# Mutations in a minibinder against an Undibacterium DUF2528 family protein

The target was a DUF2528 family protein from Undibacterium, and the sequence used may represent one domain of it.

Target sequence: MSNIKKYKVTYDLFDLYVEIDHEVMTDEKLHEINNFWGNATYRFKSQNKGDITATVLKLLASEVFRQSVTSWNPIDQFEWGKGKGIEGWPSMDGSDGIKITHVDELFFDADEMTIEIVD

Starting sequence of the 71-residue minibinder: SRARRKARILIRLIREALERGEASPEIIQAFIDNFYRLAEENRGNSPYYYLFRESGEELEEMLRRYLEANQ

Predicted structure:
């Protein structure tokens, strides 16, 4: 039995897409992630109004975009072997009930630009 | 513009990485090279030329200061 929810987390102009199977990544486990970092109660109660999923997803987005400027593949950094793992975070391949399915790239390319004629 | 805002966010993320001592000079150089390449591709498009040129120059100066400070 599964309880998969799909989330889009927006870090300014950059989106992160995450799937959470709440049968596996339970509220207890989400609290364990939040409690690894200082100010857990403030993030949970004051910033996120008691929504532990939102609390963890915002932390995750911050971590992913930090990794995006320090590594070639930010998602791989969560995985032992492909990266070194990231302390306080589970695997992001879905095996622990949380999976990153897409992250916006920070590199610019020509296809992201538009041209307007201005009069 | 959206391109300008995206560049500012990228530069902020890199500045924060430098401040934490978590910089990868190789990756920052890749961002710099990408900006300079895009600037050259936009020489006939002044707003984007200057945006990309100045963004590359800003990152280059940030990296230079970081490397000097960590010799």
């Amino acid at each position: 039995m599964s309880n998969i929810k799909k989330y889009k987390v927006t870090y300014d102009l950059f989106d992160l897409y995450v799937e959470i199977d709440h049968e596996v990544m339970t509220d207890e486990k989400l609290h364990e992630i939040n409690n690894f970092w200082g100010n857990a109660t403030y993030r949970f109660k004051s910033q996120n109004k008691g929504d532990i999923t939102a609390t963890v997803l915002k932390l995750l987005a911050s971590e992913v975009f930090r990794q995006s400027v320090t590594s070639w593949n930010p998602i791989d950094q969560f995985e032992w072997g492909k990266g070194k793992g990231i302390e306080g975070w589970p695997s992001m391949d879905g095996s622990d009930g949380i999976k990153i399915t897409h992250v916006d790239e920070l590199f610019f390319d020509a296809d992201e630009m538009t041209i307007e004629i201005v009069d | 513009s959206r391109a300008r805002r995206k560049a500012r966010i990228l530069i902020r993320l890199i500045r924060e990485a430098l401040e934490r001592g978590e910089a990868s000079p190789e990756i920052i150089q890749a961002f710099i090279d990408n900006f300079y390449r895009l600037a050259e591709e936009n020489r006939g498009n002044s707003p984007y030329y200057y945006l990309f040129r100045e963004s590359g120059e800003e990152l280059e100066e940030m990296l230079r200061r970081y490397l000097e400070a960590n010799q």

The target site combined a helical stretch (Phe65 to Thr70), the adjoining Ser71 and Trp72, a segment from Tyr11 to Phe14, and a loop from Glu105 to Met113 that mixed hydrophobic and acidic residues. The binder met it mainly through its first two helices.

All structures and binding outcomes were computational predictions, and none was measured. Each candidate carried one binder mutation and was compared with the parent, the best design up to that point.

## Phe31Met

Phe31Met underperformed the starting design in silico by a wide margin. In the parent, Phe31 on helix 2 lay against the target's Val69, Leu106 and Phe107. The candidate could not be placed on the target with confidence, so its contacts were unknown, although flexible methionine may have been a poor substitute for a broad, rigid ring.

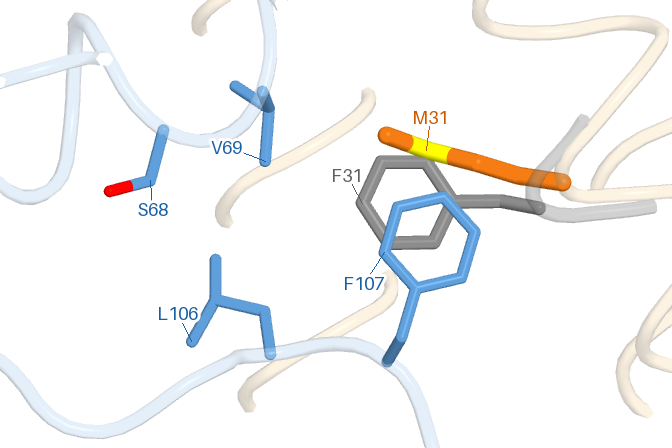
Phe31Met, laid onto the parent's pose near target Val69, Leu106 and Phe107, with the old side chain gray, the new one orange and target residues blue. In every panel, a dashed line is a polar contact in that particular model; the description keeps to bonds found in a majority of the models.

## Arg20Ser

With Arg20Ser, the design was expected to be a weaker binder. Arg20 on helix 1 had rested against the target's Arg66 despite their like charges, whereas serine made no consistent contact. The long side chain's packing may have been worth more than the repulsion cost, though binder Arg2 also lost contact with target Leu13.

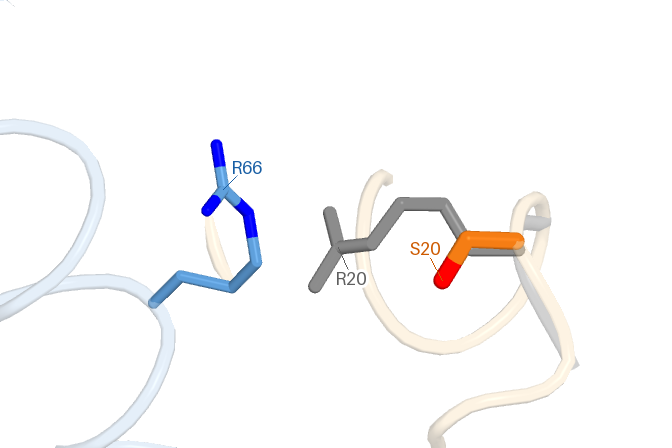
Arg20Ser beside target Arg66.

## Leu38Glu

Leu38Glu outperformed the parent in silico. Both side chains at this helix 2 position touched the target's Phe108, so the local contacts did not explain the gain. Elsewhere, binder Lys6 gained a hydrogen bond to the backbone of target Phe107, and binder Ile27 traded target Thr70 for Val69, suggesting a small change in seating. This candidate became the parent.

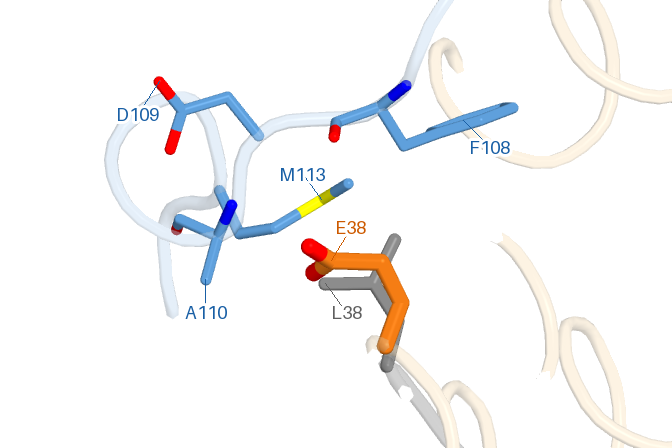
Leu38Glu with target Phe108, Asp109, Ala110 and Met113.

## Leu10Glu

The Leu10Glu candidate was expected to be a weaker binder than the new parent. Like leucine, glutamate at this helix 1 position contacted the target's Leu106. The likely penalty was chemical, since a carboxylate pressed against a hydrophobic side chain gives up water without gaining a polar partner.

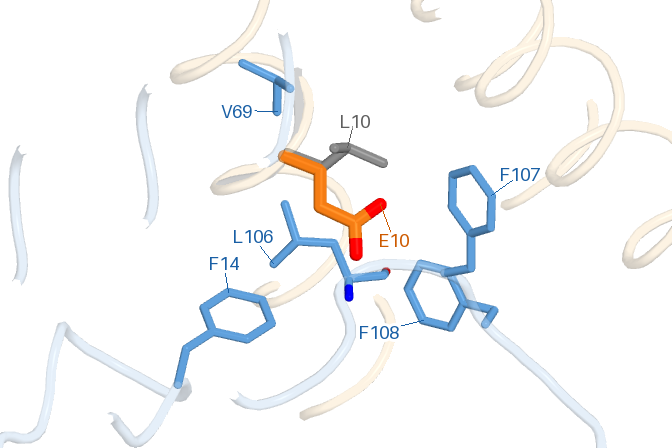
Leu10Glu with target Phe14, Val69 and Leu106.

## Glu38Tyr

Glu38Tyr underperformed in silico. Tyrosine kept the contact with target Phe108, but binder Asn34 lost its hydrogen bond to that residue's backbone. Binder Ala30 and Lys6 also lost packing against target Phe107 and Leu106, respectively. The bulky ring may have disturbed the fit along this loop, and Glu38 was retained.

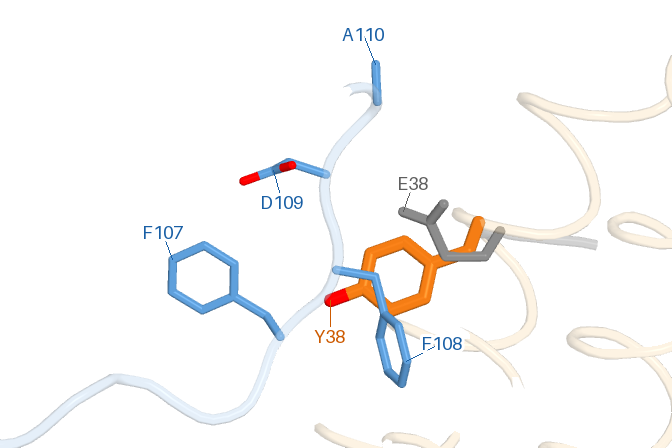
Glu38Tyr with target Phe107, Phe108, Asp109 and Ala110.

## Phe31Met in the Glu38 background

Introduced into the Glu38 parent, Phe31Met was expected to be a much weaker binder. Methionine reached the target's Val69 and Phe107 but missed Leu106. Binder Lys6 also lost its contact with target Leu106, its hydrogen bond to the Phe107 backbone and its salt bridge to Glu112. The aromatic ring thus appeared to support the interface beyond its immediate neighbors.

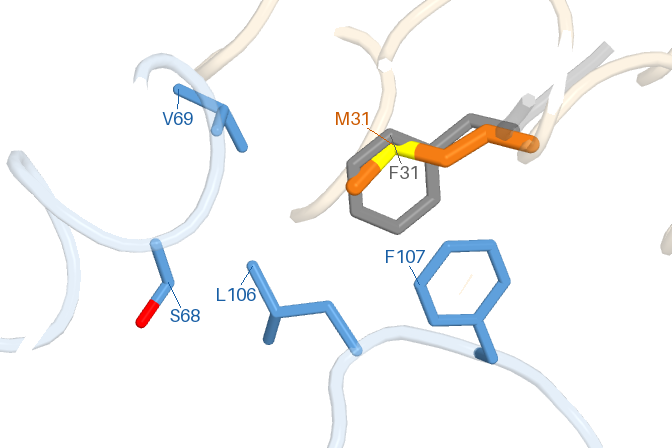
Phe31Met in the Glu38 background, with target Val69, Leu106 and Phe107.

## Lys6Arg

Lys6Arg performed about as well as the parent in silico. Lys6 on helix 1 lay against the target's Phe14, Leu106 and Phe108, donated hydrogen bonds to the Glu105 and Phe107 backbone, and formed a salt bridge with Glu112. Arginine preserved these interactions apart from exchanging Leu106 for target Leu13. Either long, positively charged side chain seemed suitable, and lysine stayed.

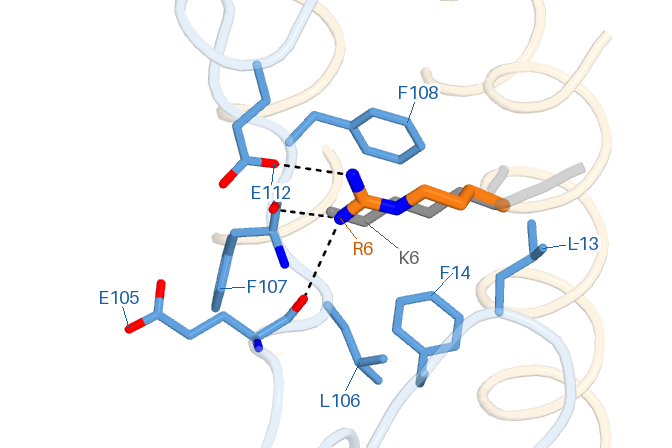
Lys6Arg with target Phe14, Glu105, Phe107, Phe108 and Glu112.

## Lys6Asn

A much weaker binder was expected from Lys6Asn. Asparagine touched only the target's Leu13 and Phe108, forfeiting the backbone hydrogen bonds and the salt bridge. Binder Arg5, Ala7 and Ile9 each lost a contact as well. A short, neutral side chain apparently could not tie the target's Phe14 region to its acidic loop.

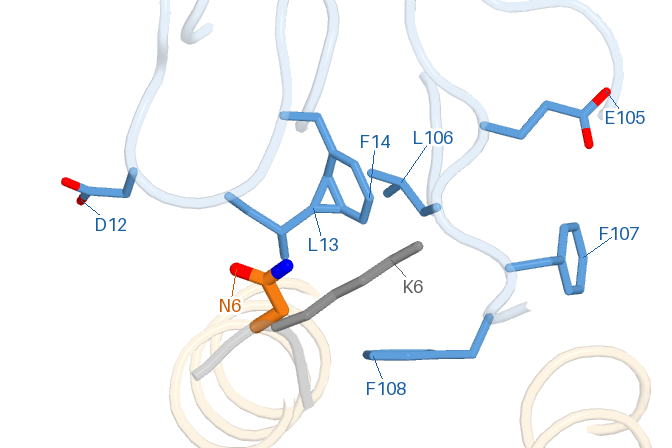
Lys6Asn with target Leu13, Phe14, Phe107 and Phe108.

## Ala17Asn

Ala17Asn strongly underperformed the parent in silico. Ala17 on helix 1 had only grazed the target's Val69 and Thr70, while asparagine packed against Thr70 and formed a hydrogen bond to the Arg66 backbone. These added contacts did not account for the decline. One possibility was that a larger, polar group crowded the narrow space between the two helices.

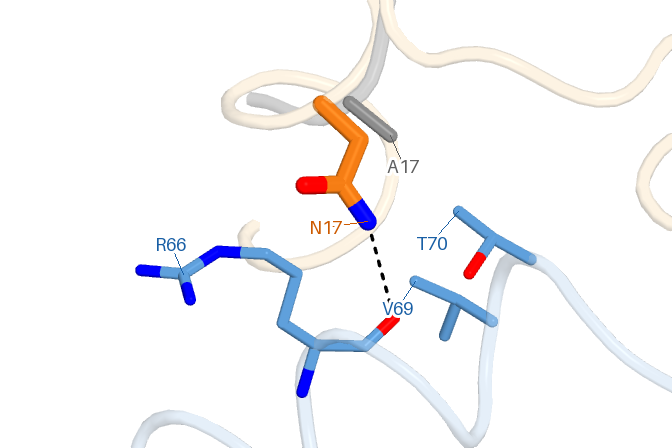
Ala17Asn with target Arg66, Val69 and Thr70.

## Phe31Ile

The Phe31Ile candidate was expected to be a far weaker binder. Isoleucine retained only Phe107 of the three target residues that phenylalanine had touched, and binder Lys6 lost contact with target Leu106. Together with the methionine results, this suggested that hydrophobicity was insufficient without the ring's size and shape.

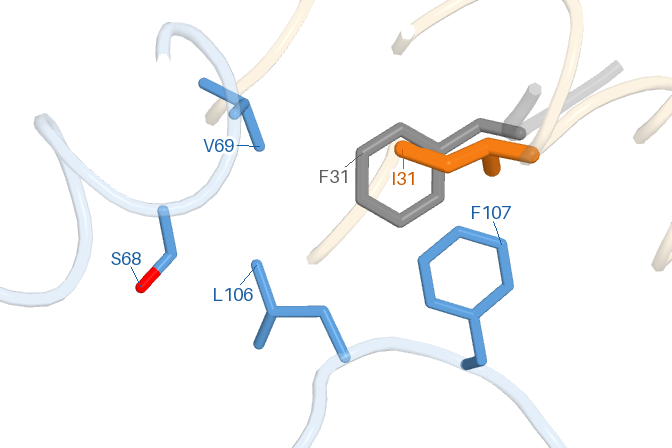
Phe31Ile with target Val69, Leu106 and Phe107.

## Asn34Met

In silico, Asn34Met underperformed the parent. Asn34 on helix 2 had packed against the target's Phe107 and Phe108 and formed a hydrogen bond to the Phe108 backbone. Methionine kept the packing but had no amide to make that bond, a plausible cause of the decline. Binder Lys6 and Ala7 each lost a contact too.

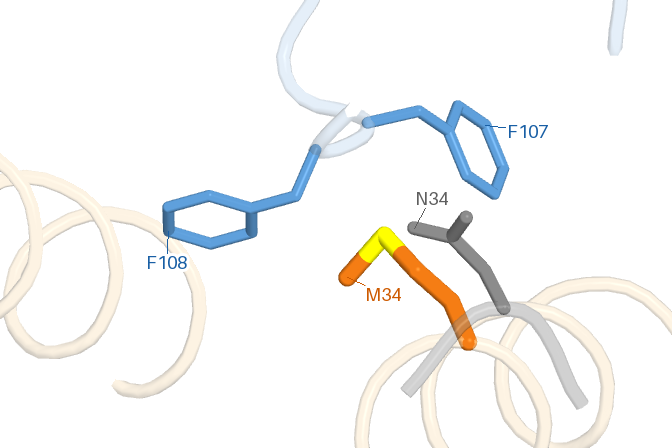
Asn34Met with target Phe107 and Phe108.

## Glu38Met

Glu38Met was expected to be a stronger binder. Where glutamate had touched only the target's Phe108, methionine also reached Asp109 and Met113. Its flexible, uncharged side chain probably followed the loop's surface while removing a negative charge near Asp109. Glutamate and methionine, the two successful replacements here, were both unbranched near the backbone and more flexible than a ring. Met38 was carried forward in the new parent.

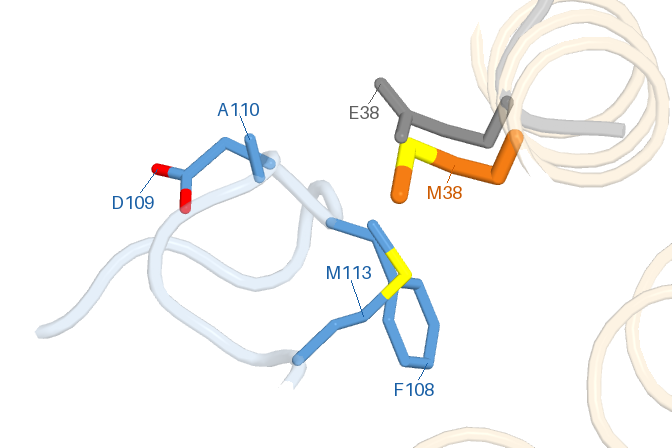
Glu38Met with target Phe108, Asp109 and Met113.

## Asn42Phe

Asn42Phe was on a par with the Met38 parent in silico. Asparagine at this helix 2 position contacted the target's Met113, and phenylalanine added Ile115. The extra hydrophobic contact brought no clear benefit, perhaps because it lay at the edge of the site, and Asn42 was kept.

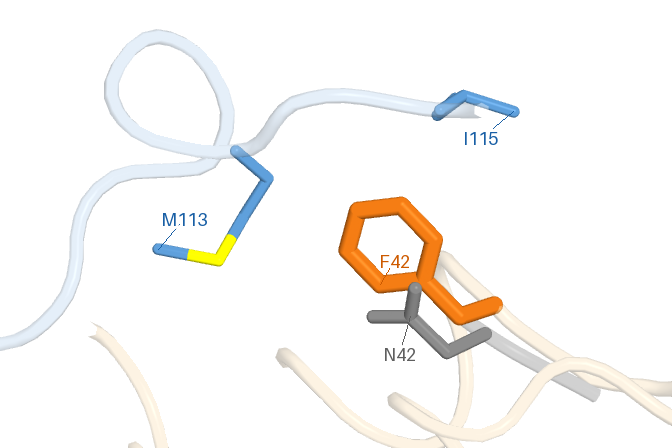
Asn42Phe with target Met113 and Ile115.

## Arg5Trp

Arg5Trp left the expected binding essentially unchanged. Tryptophan on helix 1 kept arginine's packing against the target's Asp12 and Leu13 but lost the salt bridge to Asp12. Binder Arg12 formed a new salt bridge with that aspartate, which may have compensated. The parent kept Arg5.

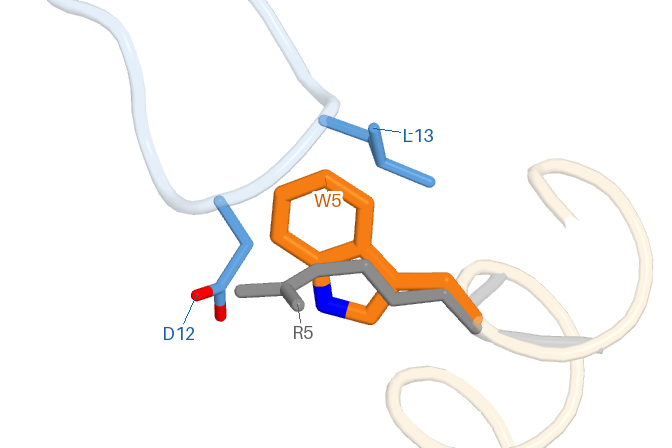
Arg5Trp with target Asp12 and Leu13.

## Asn34Lys

The design carrying Asn34Lys was expected to be a weaker binder. Lysine still touched the target's Phe107 and gained a salt bridge to Glu105, but lost both the packing and the backbone hydrogen bond at Phe108. Binder Glu26 and Ala30 also lost contact with target Trp72 and Phe107, respectively. New charge pairs, including one between binder Arg2 and target Glu112, apparently did not offset these losses.

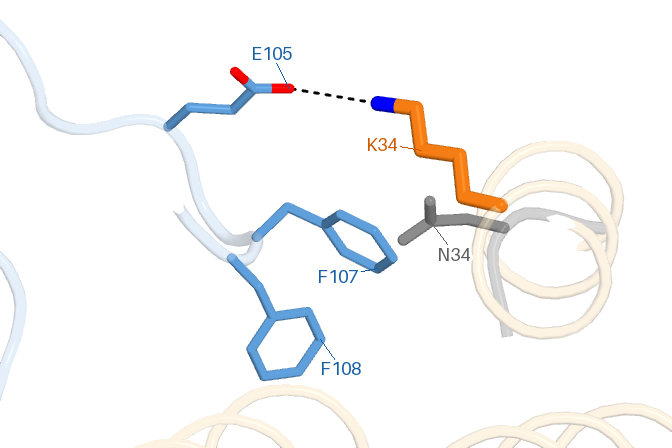
Asn34Lys with target Glu105, Phe107 and Phe108.

## Asn34Arg

Asn34Arg underperformed in silico. Arginine contacted only the target's Phe107, and several neighboring contacts were rearranged. All three replacements for Asn34 were longer and lost the hydrogen bond to the target's Phe108 backbone, suggesting that the short amide had the appropriate reach.

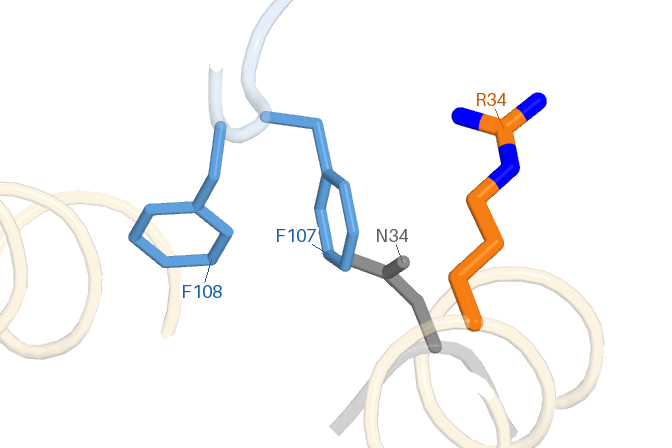
Asn34Arg with target Phe107 and Phe108.

## Lys6Tyr

Relative to the parent, Lys6Tyr was expected to be a weaker binder. Tyrosine kept the packing against the target's Phe14 and Phe108, and formed a backbone hydrogen bond with Leu106 instead of Phe107. The salt bridge to target Glu112 disappeared, as it had with asparagine. Only arginine had matched lysine, which pointed to a need for positive charge as well as length.

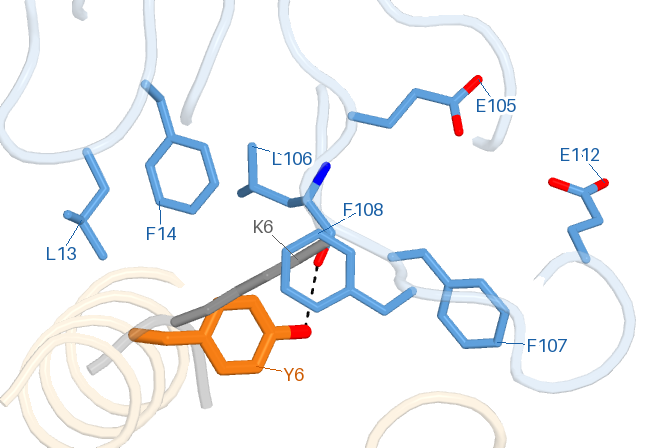
Lys6Tyr with target Phe14, Leu106, Phe108 and Glu112.

## Ile9Gln

Ile9Gln underperformed the parent in silico. Ile9 on helix 1 had covered the target's Asp12, Leu13 and Phe14. Glutamine gained packing and a backbone hydrogen bond at target Tyr11 but lost Leu13, while binder Glu26 lost contact with target Trp72. The new polar interaction seemingly did not repay the loss of hydrophobic cover.

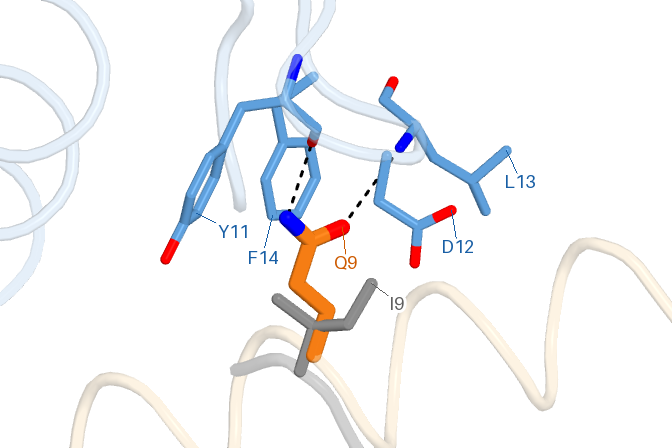
Ile9Gln with target Tyr11, Asp12, Leu13 and Phe14.

## Final design

The best design was the Met38 parent, which differed from the start only by Leu38Met, reached by way of glutamate. It was expected to be a much stronger binder than the starting design, and its interface was predicted with confidence.

Final sequence: SRARRKARILIRLIREALERGEASPEIIQAFIDNFYRMAEENRGNSPYYYLFRESGEELEEMLRRYLEANQ

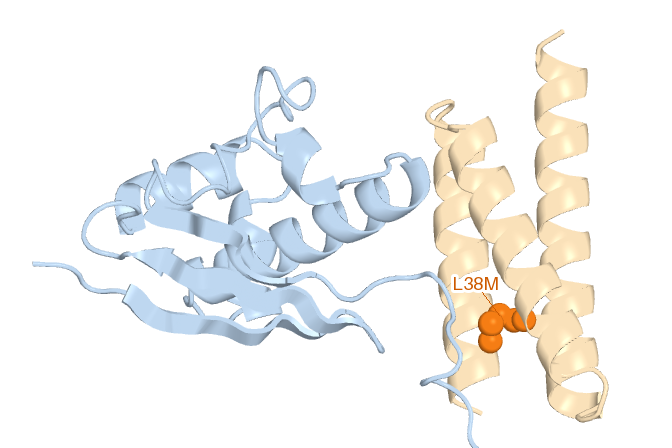
The final complex, with the target pale blue, the binder pale orange and the side chain changed by Leu38Met shown as orange spheres.

## What the predictions favored at this target

The predictions favored hydrophobic cover of the target's Val69, Leu106, Phe107 and Phe108, combined with precise polar contacts to the loop bearing the last three. On the binder, the main positions were Phe31, whose ring spanned the target's helix and loop, a long cation (lysine or arginine) at position 6, and Asn34, whose amide reached the loop backbone. Position 17 did far better as alanine than as asparagine, positions 9 and 10 preferred hydrophobic side chains, and Arg20 was better than serine despite the like charge opposite it. Flexible methionine was the best residue tried at position 38, while positions 5 and 42 accepted aromatic residues without benefit.

The changes to avoid were aliphatic replacements for Phe31, loss of the charge at position 6, longer side chains at position 34, a bulky ring at position 38, and polar groups at positions 9, 10 and 17. An added hydrogen bond or salt bridge did not by itself improve predicted binding.